User: The target is a colicin D immunity protein domain-containing protein from Halogeometricum borinquense: MENSGRHGNSAGSKKSTCLPQEISENNMAEKTIIKKYINPLQRYTEGEMSASELSTGYLEEFKNESQGFSEETYQILQNMFRKSDAYCEPEIREDVRGSIGEQELLEAATQTIKKLEERLERIDS

The starting antibody Fv is: VH: QVQLVQSGAELKKPGSSVKVSCKASGYTFTSGAINWVKQAPGQGLEWIGRIAIRINVAHYNQDFKDKATLTVDKSTNTAYMELSSLRSEDTAVYYCARGTLDGLLDWGQGTLVTVSS VL: DIQMTQSPSTLSASVGDRVTITCKASENLEYYLSWYQQKPGKAPKLLIYGDNKLHTGVPSRFSGSGSGTDFTLTISSLQPDDFATYYCGQRDLKLYTFGQGTKVEVK

In silico complex, binder last:
Amino acid sequence: MENSGRHGNSAGSKKSTCLPQEISENNMAEKTIIKKYINPLQRYTEGEMSASELSTGYLEEFKNESQGFSEETYQILQNMFRKSDAYCEPEIREDVRGSIGEQELLEAATQTIKKLEERLERIDS
Amino acid sequence: QVQLVQSGAELKKPGSSVKVSCKASGYTFTSGAINWVKQAPGQGLEWIGRIAIRINVAHYNQDFKDKATLTVDKSTNTAYMELSSLRSEDTAVYYCARGTLDGLLDWGQGTLVTVSS
Amino acid sequence: DIQMTQSPSTLSASVGDRVTITCKASENLEYYLSWYQQKPGKAPKLLIYGDNKLHTGVPSRFSGSGSGTDFTLTISSLQPDDFATYYCGQRDLKLYTFGQGTKVEVK
């Protein structure tokens, strides 16, 4: 359940001191990644997919992510990963310590979308 | 099958308001959003906004932020659009449409709103 | 905000013609593009969703293609029922945008 170590090739604790062109390319790549993760979260919050579908899909997407992230973006996505991993269907929820239900997953997804949108606005400014 | 049935045509005076209803059936109402679209006479389609039913959150075209208010009554599976401070430019057919991130899947029959002095 | 520009605005064609309508976005789309058909006095109806997927009941002569900023609706062999106005549409994060429309009329 803990962090799977799928944080990609990010420069972690180092800040990039790039030429203007390299900075622009990194910002574009990060915006694309953020939008990729917002899509399934919005489908879930708007009722287009089930909690189980979101949980499974989010876990697979994040585990297989090879792109680097800024630390802020990574923390946002990692928190949502932990929530998705903690989700359990009603049938087994009370039997799994630390599990969360559909209401908690919906709140997590909604908060994650908000944080990712705020991040996008800062990248653009 | 999925149906969106809109309220009937309205004839309104400038400065008044109108509330158009859109009653949904044939699907889980909280699945997706209800979108509203304006089509002025002889013109194209203009998106007004949508309301995501499950979370009761509306998003608006900037041009309609001060004109339209979107609401929903989950107990009757009905979405509403209220247009305020009506002007002649508001004369149009207004459609509701069931939508997802993929597109506007099912459309109501349209409601003609005519604003005349 | 993303703007969608269709071309041409009006197209004259004959039954049997291959018809191509384009839709250009002002920036790359992260979400899918849809195509709609509207006949006079009727509500629009969905033809293509997910860039290139036929909606239920839509004839196979309709197809969608493209990605990024450039998208195309193709009617491989125009039929009498296909004279109509066509719109592209797409959603970004919060907003939805239509193209201005393309009227396909009898030559």

Where do they meet?

Reply: Mainly along the target's helical stretch from Lys31 to Glu46 and the following loop, with Leu106 and Glu117 alongside. Numbering is sequential along each chain. Every structure and binding outcome here is computed, not measured.

User: Heavy-chain Ser31 and Gly32 hydrogen-bond to the backbone of target Gly47 and Glu46. Light-chain Tyr31 touches Asn39, and Arg91 engages Gln42 and Glu46. What's the effect of heavy-chain Ser31Leu/Gly32Leu with light-chain Tyr31Asn/Arg91Pro?

Reply: Strongly negative, as predicted, with no reliable pose. Crowding at Gly32 or losing Arg91's salt bridge could contribute.

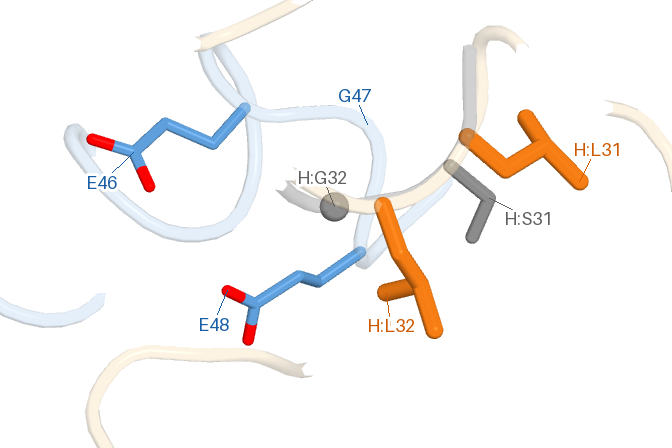
Heavy-chain Ser31Leu/Gly32Leu overlaid on the starting pose near Glu46 and Gly47, with old side chains gray, new ones orange and target residues blue. In every panel, a dashed line is a polar contact in that particular model; the text follows the consensus of the predictions, so the two can differ.

User: Heavy-chain Leu101 lies against target Asn39, Gln42 and Arg43, and Asp102 pairs with Arg43. What follows from heavy-chain Gly32Glu/Leu101Met/Asp102Leu with light-chain Tyr31Met?

Reply: Predicted binding becomes far weaker, and placement is uncertain. Removing a salt bridge and adding an acid beside target Glu46 are plausible causes.

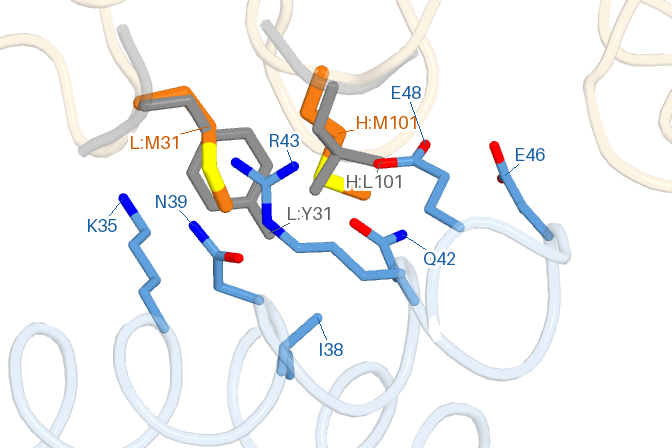
Heavy-chain Leu101Met and light-chain Tyr31Met overlaid on the starting pose near Asn39, Gln42 and Arg43.

User: Heavy-chain Ile55 rests on target Thr45 and Leu106. Assume Ile55Arg is introduced. Is binding predicted to drop?

Reply: Yes. The arginine hydrogen-bonds to Thr110 but abandons both old contacts, suggesting this patch prefers nonpolar packing.

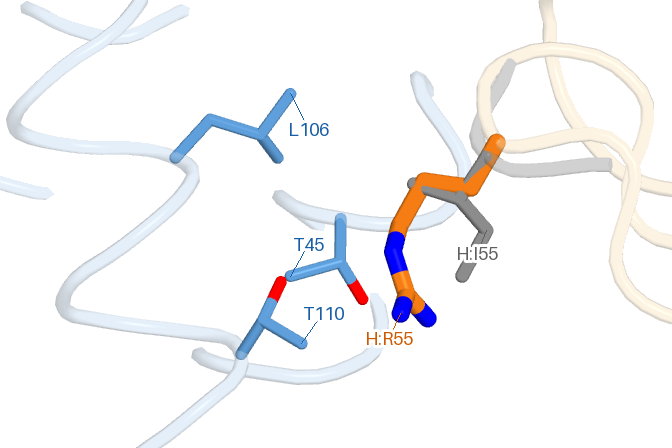
Heavy-chain Ile55Arg near Thr45, Leu106 and Thr110.

User: Heavy-chain Thr100 touches target Glu48. What's the effect of Thr100Ile?

Reply: Positive, by prediction, so this mutant becomes the incumbent, our best so far. Isoleucine keeps that contact, perhaps covering the glutamate's carbon stem better. Heavy-chain Arg54 also gains contacts with Gly47 and Met49, although Asp102 now sits near the like-charged Glu48.

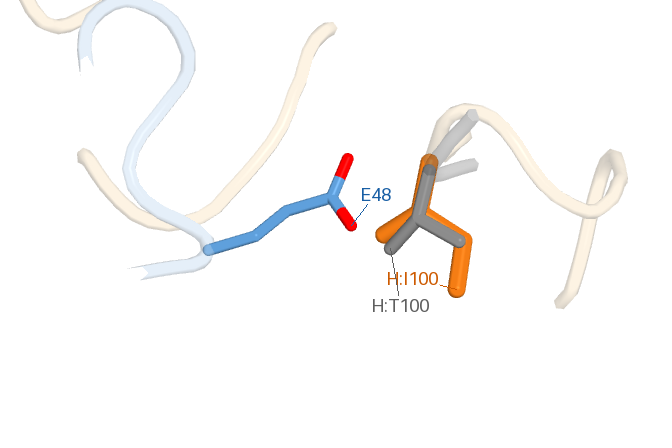
Heavy-chain Thr100Ile beside Glu48.

User: Heavy-chain Ala52 sits against target Glu46. What consequence does Ala52Arg have?

Reply: Predicted binding becomes much weaker, without a dependable pose. The charge looks complementary, but there is probably too little room for arginine.

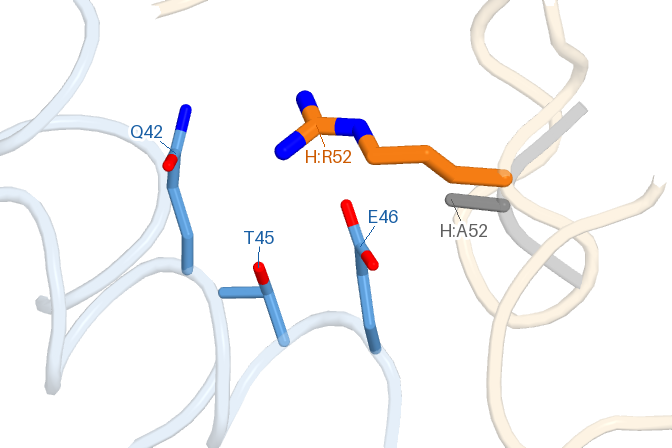
Heavy-chain Ala52Arg near Gln42, Thr45 and Glu46.

User: Light-chain Leu93 touches target Ile38, and its backbone bonds to Gln42. Assume Leu93Gly accompanies heavy-chain Ile55Tyr, at the Leu106 patch. Does predicted binding drop?

Reply: Yes, sharply, and no convincing pose emerges. Glycine removes a nonpolar side chain and tyrosine adds bulk; either might be responsible.

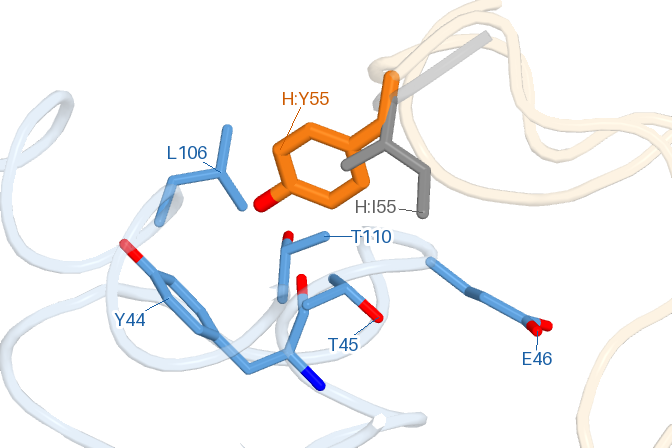
Heavy-chain Ile55Tyr overlaid on the incumbent's pose near Thr45 and Leu106.

User: Heavy-chain Thr30 grazes target Glu46 and Gly47, Ser31 bonds to Gly47, and Arg54 bonds to the backbone of Tyr44 and Met49. What's the effect of heavy-chain Thr30Leu/Ser31Thr/Arg54His with light-chain Leu93Ile?

Reply: Negative, in the prediction. Ile93 adds packing on Lys35 and Glu117, but Thr31 and His54 lose those backbone hydrogen bonds, and light-chain Lys94 loses its Glu117 salt bridge. The losses may outweigh the gains.

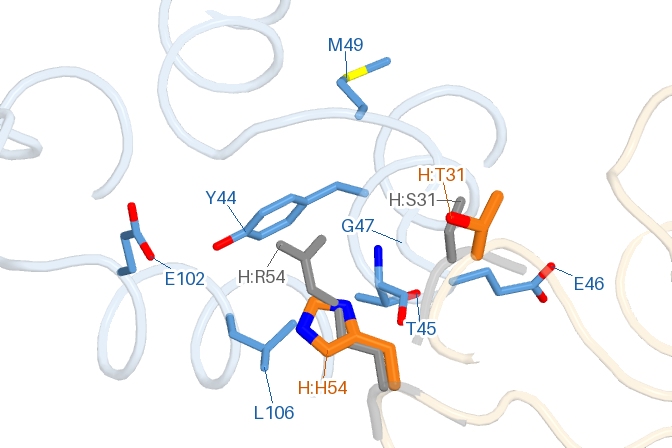
Heavy-chain Ser31Thr/Arg54His near Tyr44, Gly47 and Met49.

User: Heavy-chain Leu101 covers target Gln42 and Arg43, while light-chain Leu93 covers Ile38. What follows from heavy-chain Leu101Ile with light-chain Leu93Val?

Reply: Predicted binding becomes stronger, and both mutations carry forward. Ile101 keeps the same partners, Val93 adds Lys35 and Glu117, and light-chain Glu30 gains a hydrogen bond to Thr32. The light chain may sit more snugly, though neither mutation is isolated.

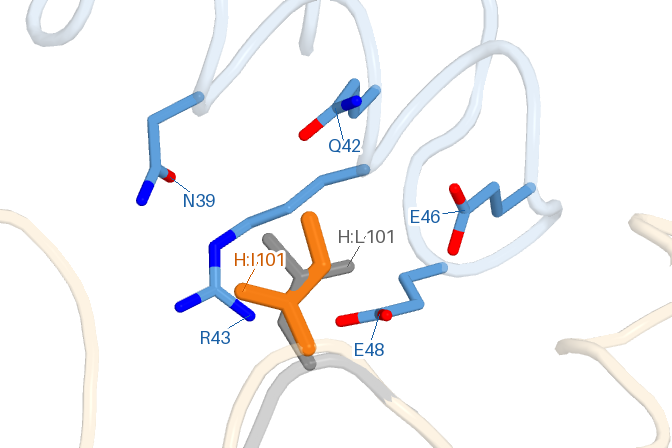
Heavy-chain Leu101Ile near Gln42, Arg43 and Glu48.

User: Heavy-chain Ile100 touches target Glu48, and light-chain Asp92 pairs with Lys35. Assume heavy-chain Ile100Met and light-chain Asp92Asn. Is binding predicted to drop?

Reply: Yes. Methionine still touches Glu48, but neutral Asn92 has no lasting contact, and hydrogen bonds to Gly47 and Thr32 disappear. The lost salt bridge is a likely contributor.

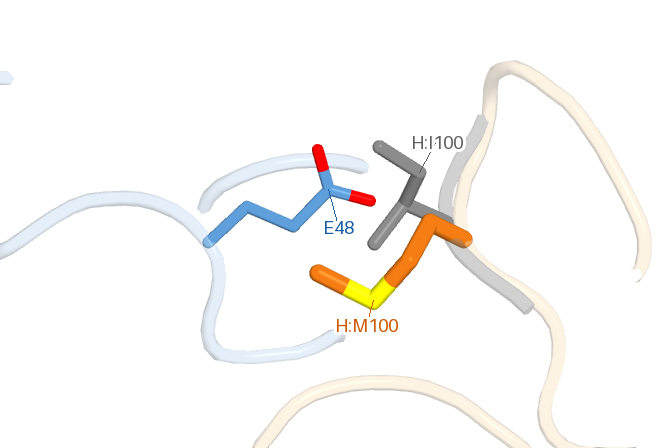
Heavy-chain Ile100Met beside Glu48.

User: Heavy-chain Ala33 skims target Glu46, and light-chain Lys94 touches Glu117 and pairs with Glu121. Heavy-chain Val57 and light-chain Leu29 have no steady partners. What's the effect of heavy-chain Ala33Thr/Val57Ile with light-chain Leu29Ile/Lys94Thr?

Reply: Positive, as computed; all four join the incumbent. Thr33 packs against Glu46, and Thr94 hydrogen-bonds to Glu117. Ile57 only brushes Thr110, and Ile29 stays out of contact. The threonines may compensate for losing the salt bridge and heavy-chain Ser31's hydrogen bond, but credit can't be divided.

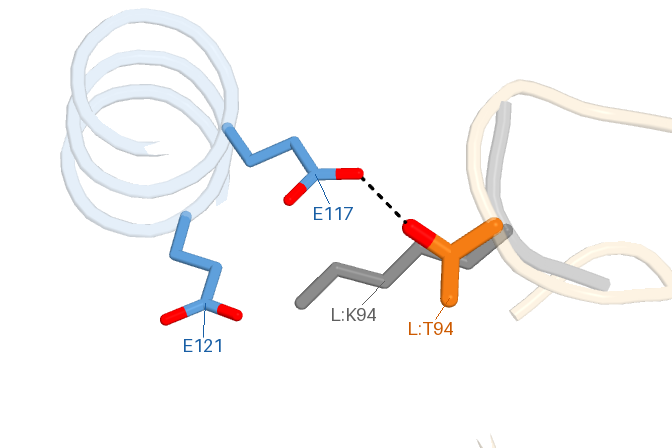
Light-chain Lys94Thr near Glu117 and Glu121.

User: Heavy-chain Thr33 and Ile100 touch target Glu46 and Glu48; light-chain Val93 and Thr94 both meet Glu117. What follows from heavy-chain Thr33Ala/Ile100Thr with light-chain Val93Leu/Thr94Ser?

Reply: Predicted binding becomes weaker. Ser94 keeps its hydrogen bond and Leu93 trades Glu117 for Leu120, but Ala33 hardly reaches Glu46. Light-chain Tyr31 and Tyr32 lose hydrogen bonds to Asn39 and Arg43, suggesting the reversions loosen the fit.

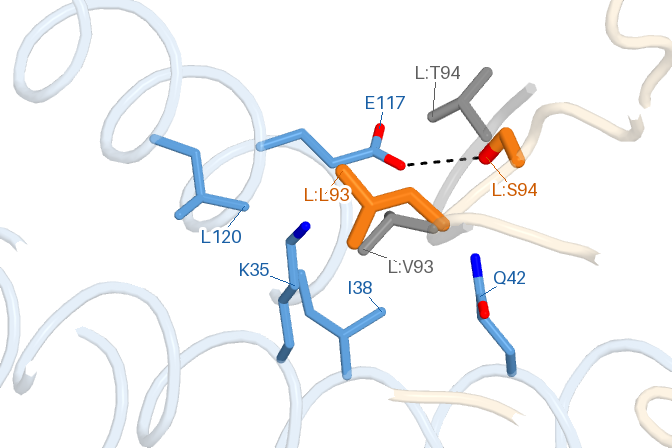
Light-chain Val93Leu/Thr94Ser near Ile38, Glu117 and Leu120.

User: Light-chain Tyr31 bonds to target Asn39 and Gln42, Arg91 to Gln42 and Glu46, and Asp92 to Lys35. Assume Tyr31Phe/Arg91Ser/Asp92Leu, plus heavy-chain Ala52Pro beside Glu46. Does predicted binding drop?

Reply: Yes, steeply, leaving no trustworthy pose. Removing a hydroxyl and two charges together probably dismantles the light chain's polar network.

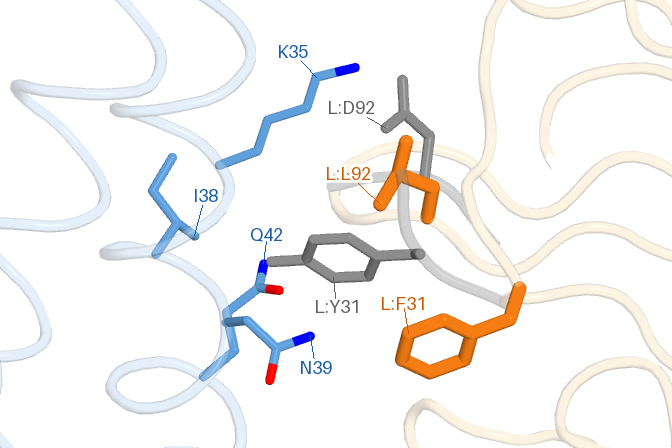
Light-chain Tyr31Phe/Asp92Leu overlaid on the incumbent's pose near Lys35, Asn39 and Gln42.

User: Heavy-chain Arg54 holds target Tyr44 and Met49, heavy-chain Asp102 and light-chain Tyr32 hold Arg43, and Asp92 holds Lys35. What's the effect of heavy-chain Arg54Tyr/Asp102Ser with light-chain Tyr32Trp/Asp92Arg?

Reply: Strongly negative by prediction, with the pose unresolved. Both acids are gone and Arg92 might repel Lys35, though no single cause is established.

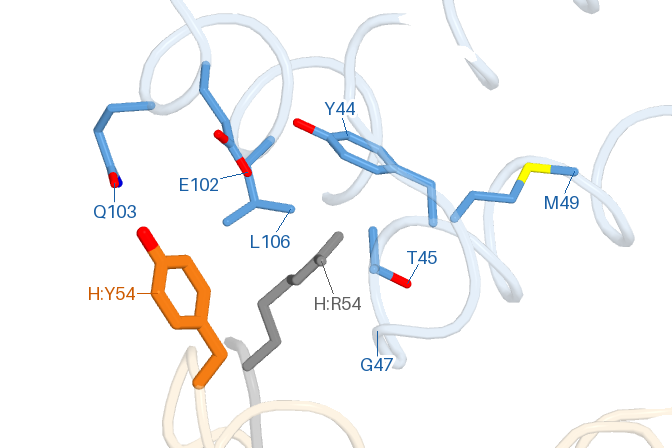
Heavy-chain Arg54Tyr overlaid on the incumbent's pose near Tyr44, Met49 and Leu106.

User: Neither heavy-chain Ile53 nor light-chain Leu33 steadily touches the target. What follows from Ile53Pro with Leu33Val?

Reply: Predicted binding is about unchanged, so the incumbent stays. Neither replacement makes steady contact, which probably explains the tolerance, although heavy-chain Arg54 slips off Thr45.

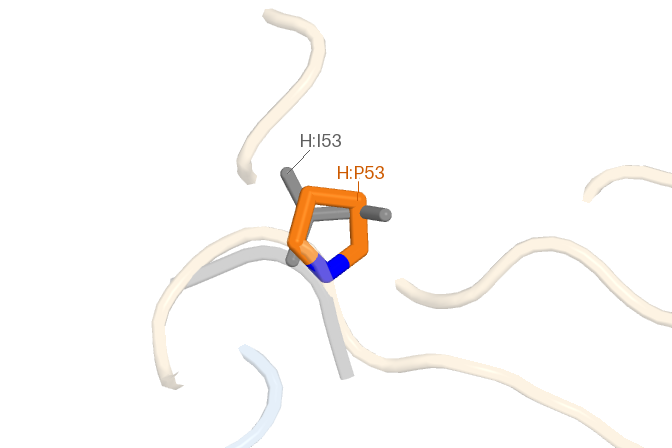
Heavy-chain Ile53Pro, with no target residue close enough to show.

User: Heavy-chain Thr33 touches target Glu46. Light-chain Glu30 contacts Thr32 and Lys35, Tyr31 contacts Asn39 and Gln42, and Asp92 pairs with Lys35. Assume heavy-chain Thr33Lys with light-chain Glu30Asn/Tyr31Trp/Asp92Ile. Is binding predicted to drop?

Reply: Yes, greatly, with no credible placement. Lys35 loses both neighboring acids, and the larger lysine and tryptophan may crowd the interface.

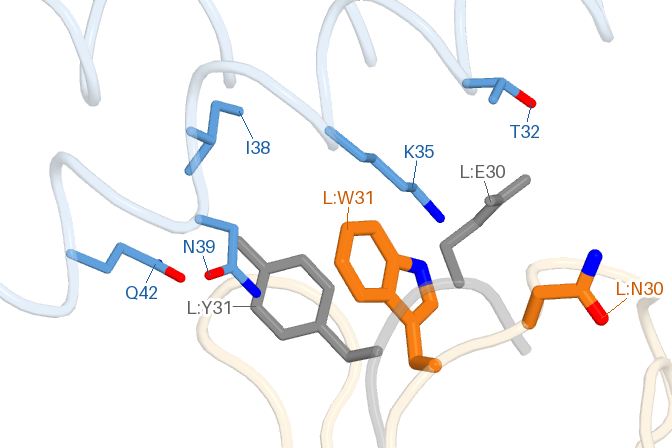
Light-chain Glu30Asn/Tyr31Trp overlaid on the incumbent's pose near Thr32, Lys35 and Asn39.

User: Which mutant is best overall?

Reply: The one carrying heavy-chain Ala33Thr/Val57Ile/Thr100Ile/Leu101Ile and light-chain Leu29Ile/Leu93Val/Lys94Thr. It has a confident modelled interface and is predicted to bind far better than the start: VH: QVQLVQSGAELKKPGSSVKVSCKASGYTFTSGTINWVKQAPGQGLEWIGRIAIRINIAHYNQDFKDKATLTVDKSTNTAYMELSSLRSEDTAVYYCARGIIDGLLDWGQGTLVTVSS VL: DIQMTQSPSTLSASVGDRVTITCKASENIEYYLSWYQQKPGKAPKLLIYGDNKLHTGVPSRFSGSGSGTDFTLTISSLQPDDFATYYCGQRDVTLYTFGQGTKVEVK

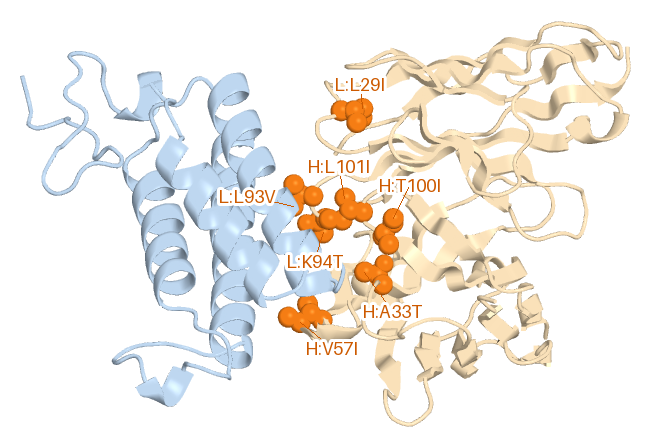
The final complex, with the target pale blue, the binder pale orange and changed side chains as orange spheres.

User: What does this target want from a binder?

Reply: The predictions favor compact packing around preserved polar contacts. In the heavy chain, they favor small residues at 32, 33 and 52 around target Glu46, Arg54 for backbone hydrogen bonds, Ile55 against Thr45 and Leu106, Ile100 against Glu48, Ile101 over Gln42 and Arg43, and Asp102 opposite Arg43.

In the light chain, they favor Glu30 and Asp92 near Lys35, tyrosines at 31 and 32 for Asn39, Gln42 and Arg43, Arg91 opposite Glu46, Val93 against Ile38, and Thr94 bonding to Glu117.

They disfavor arginine at heavy-chain 52 or 55 and, less certainly, crowding Glu46 or removing the charges facing Lys35, Arg43 and Glu46. Only heavy-chain 52, 55 and 100 are mutated alone, so the other preferences rest on combinations.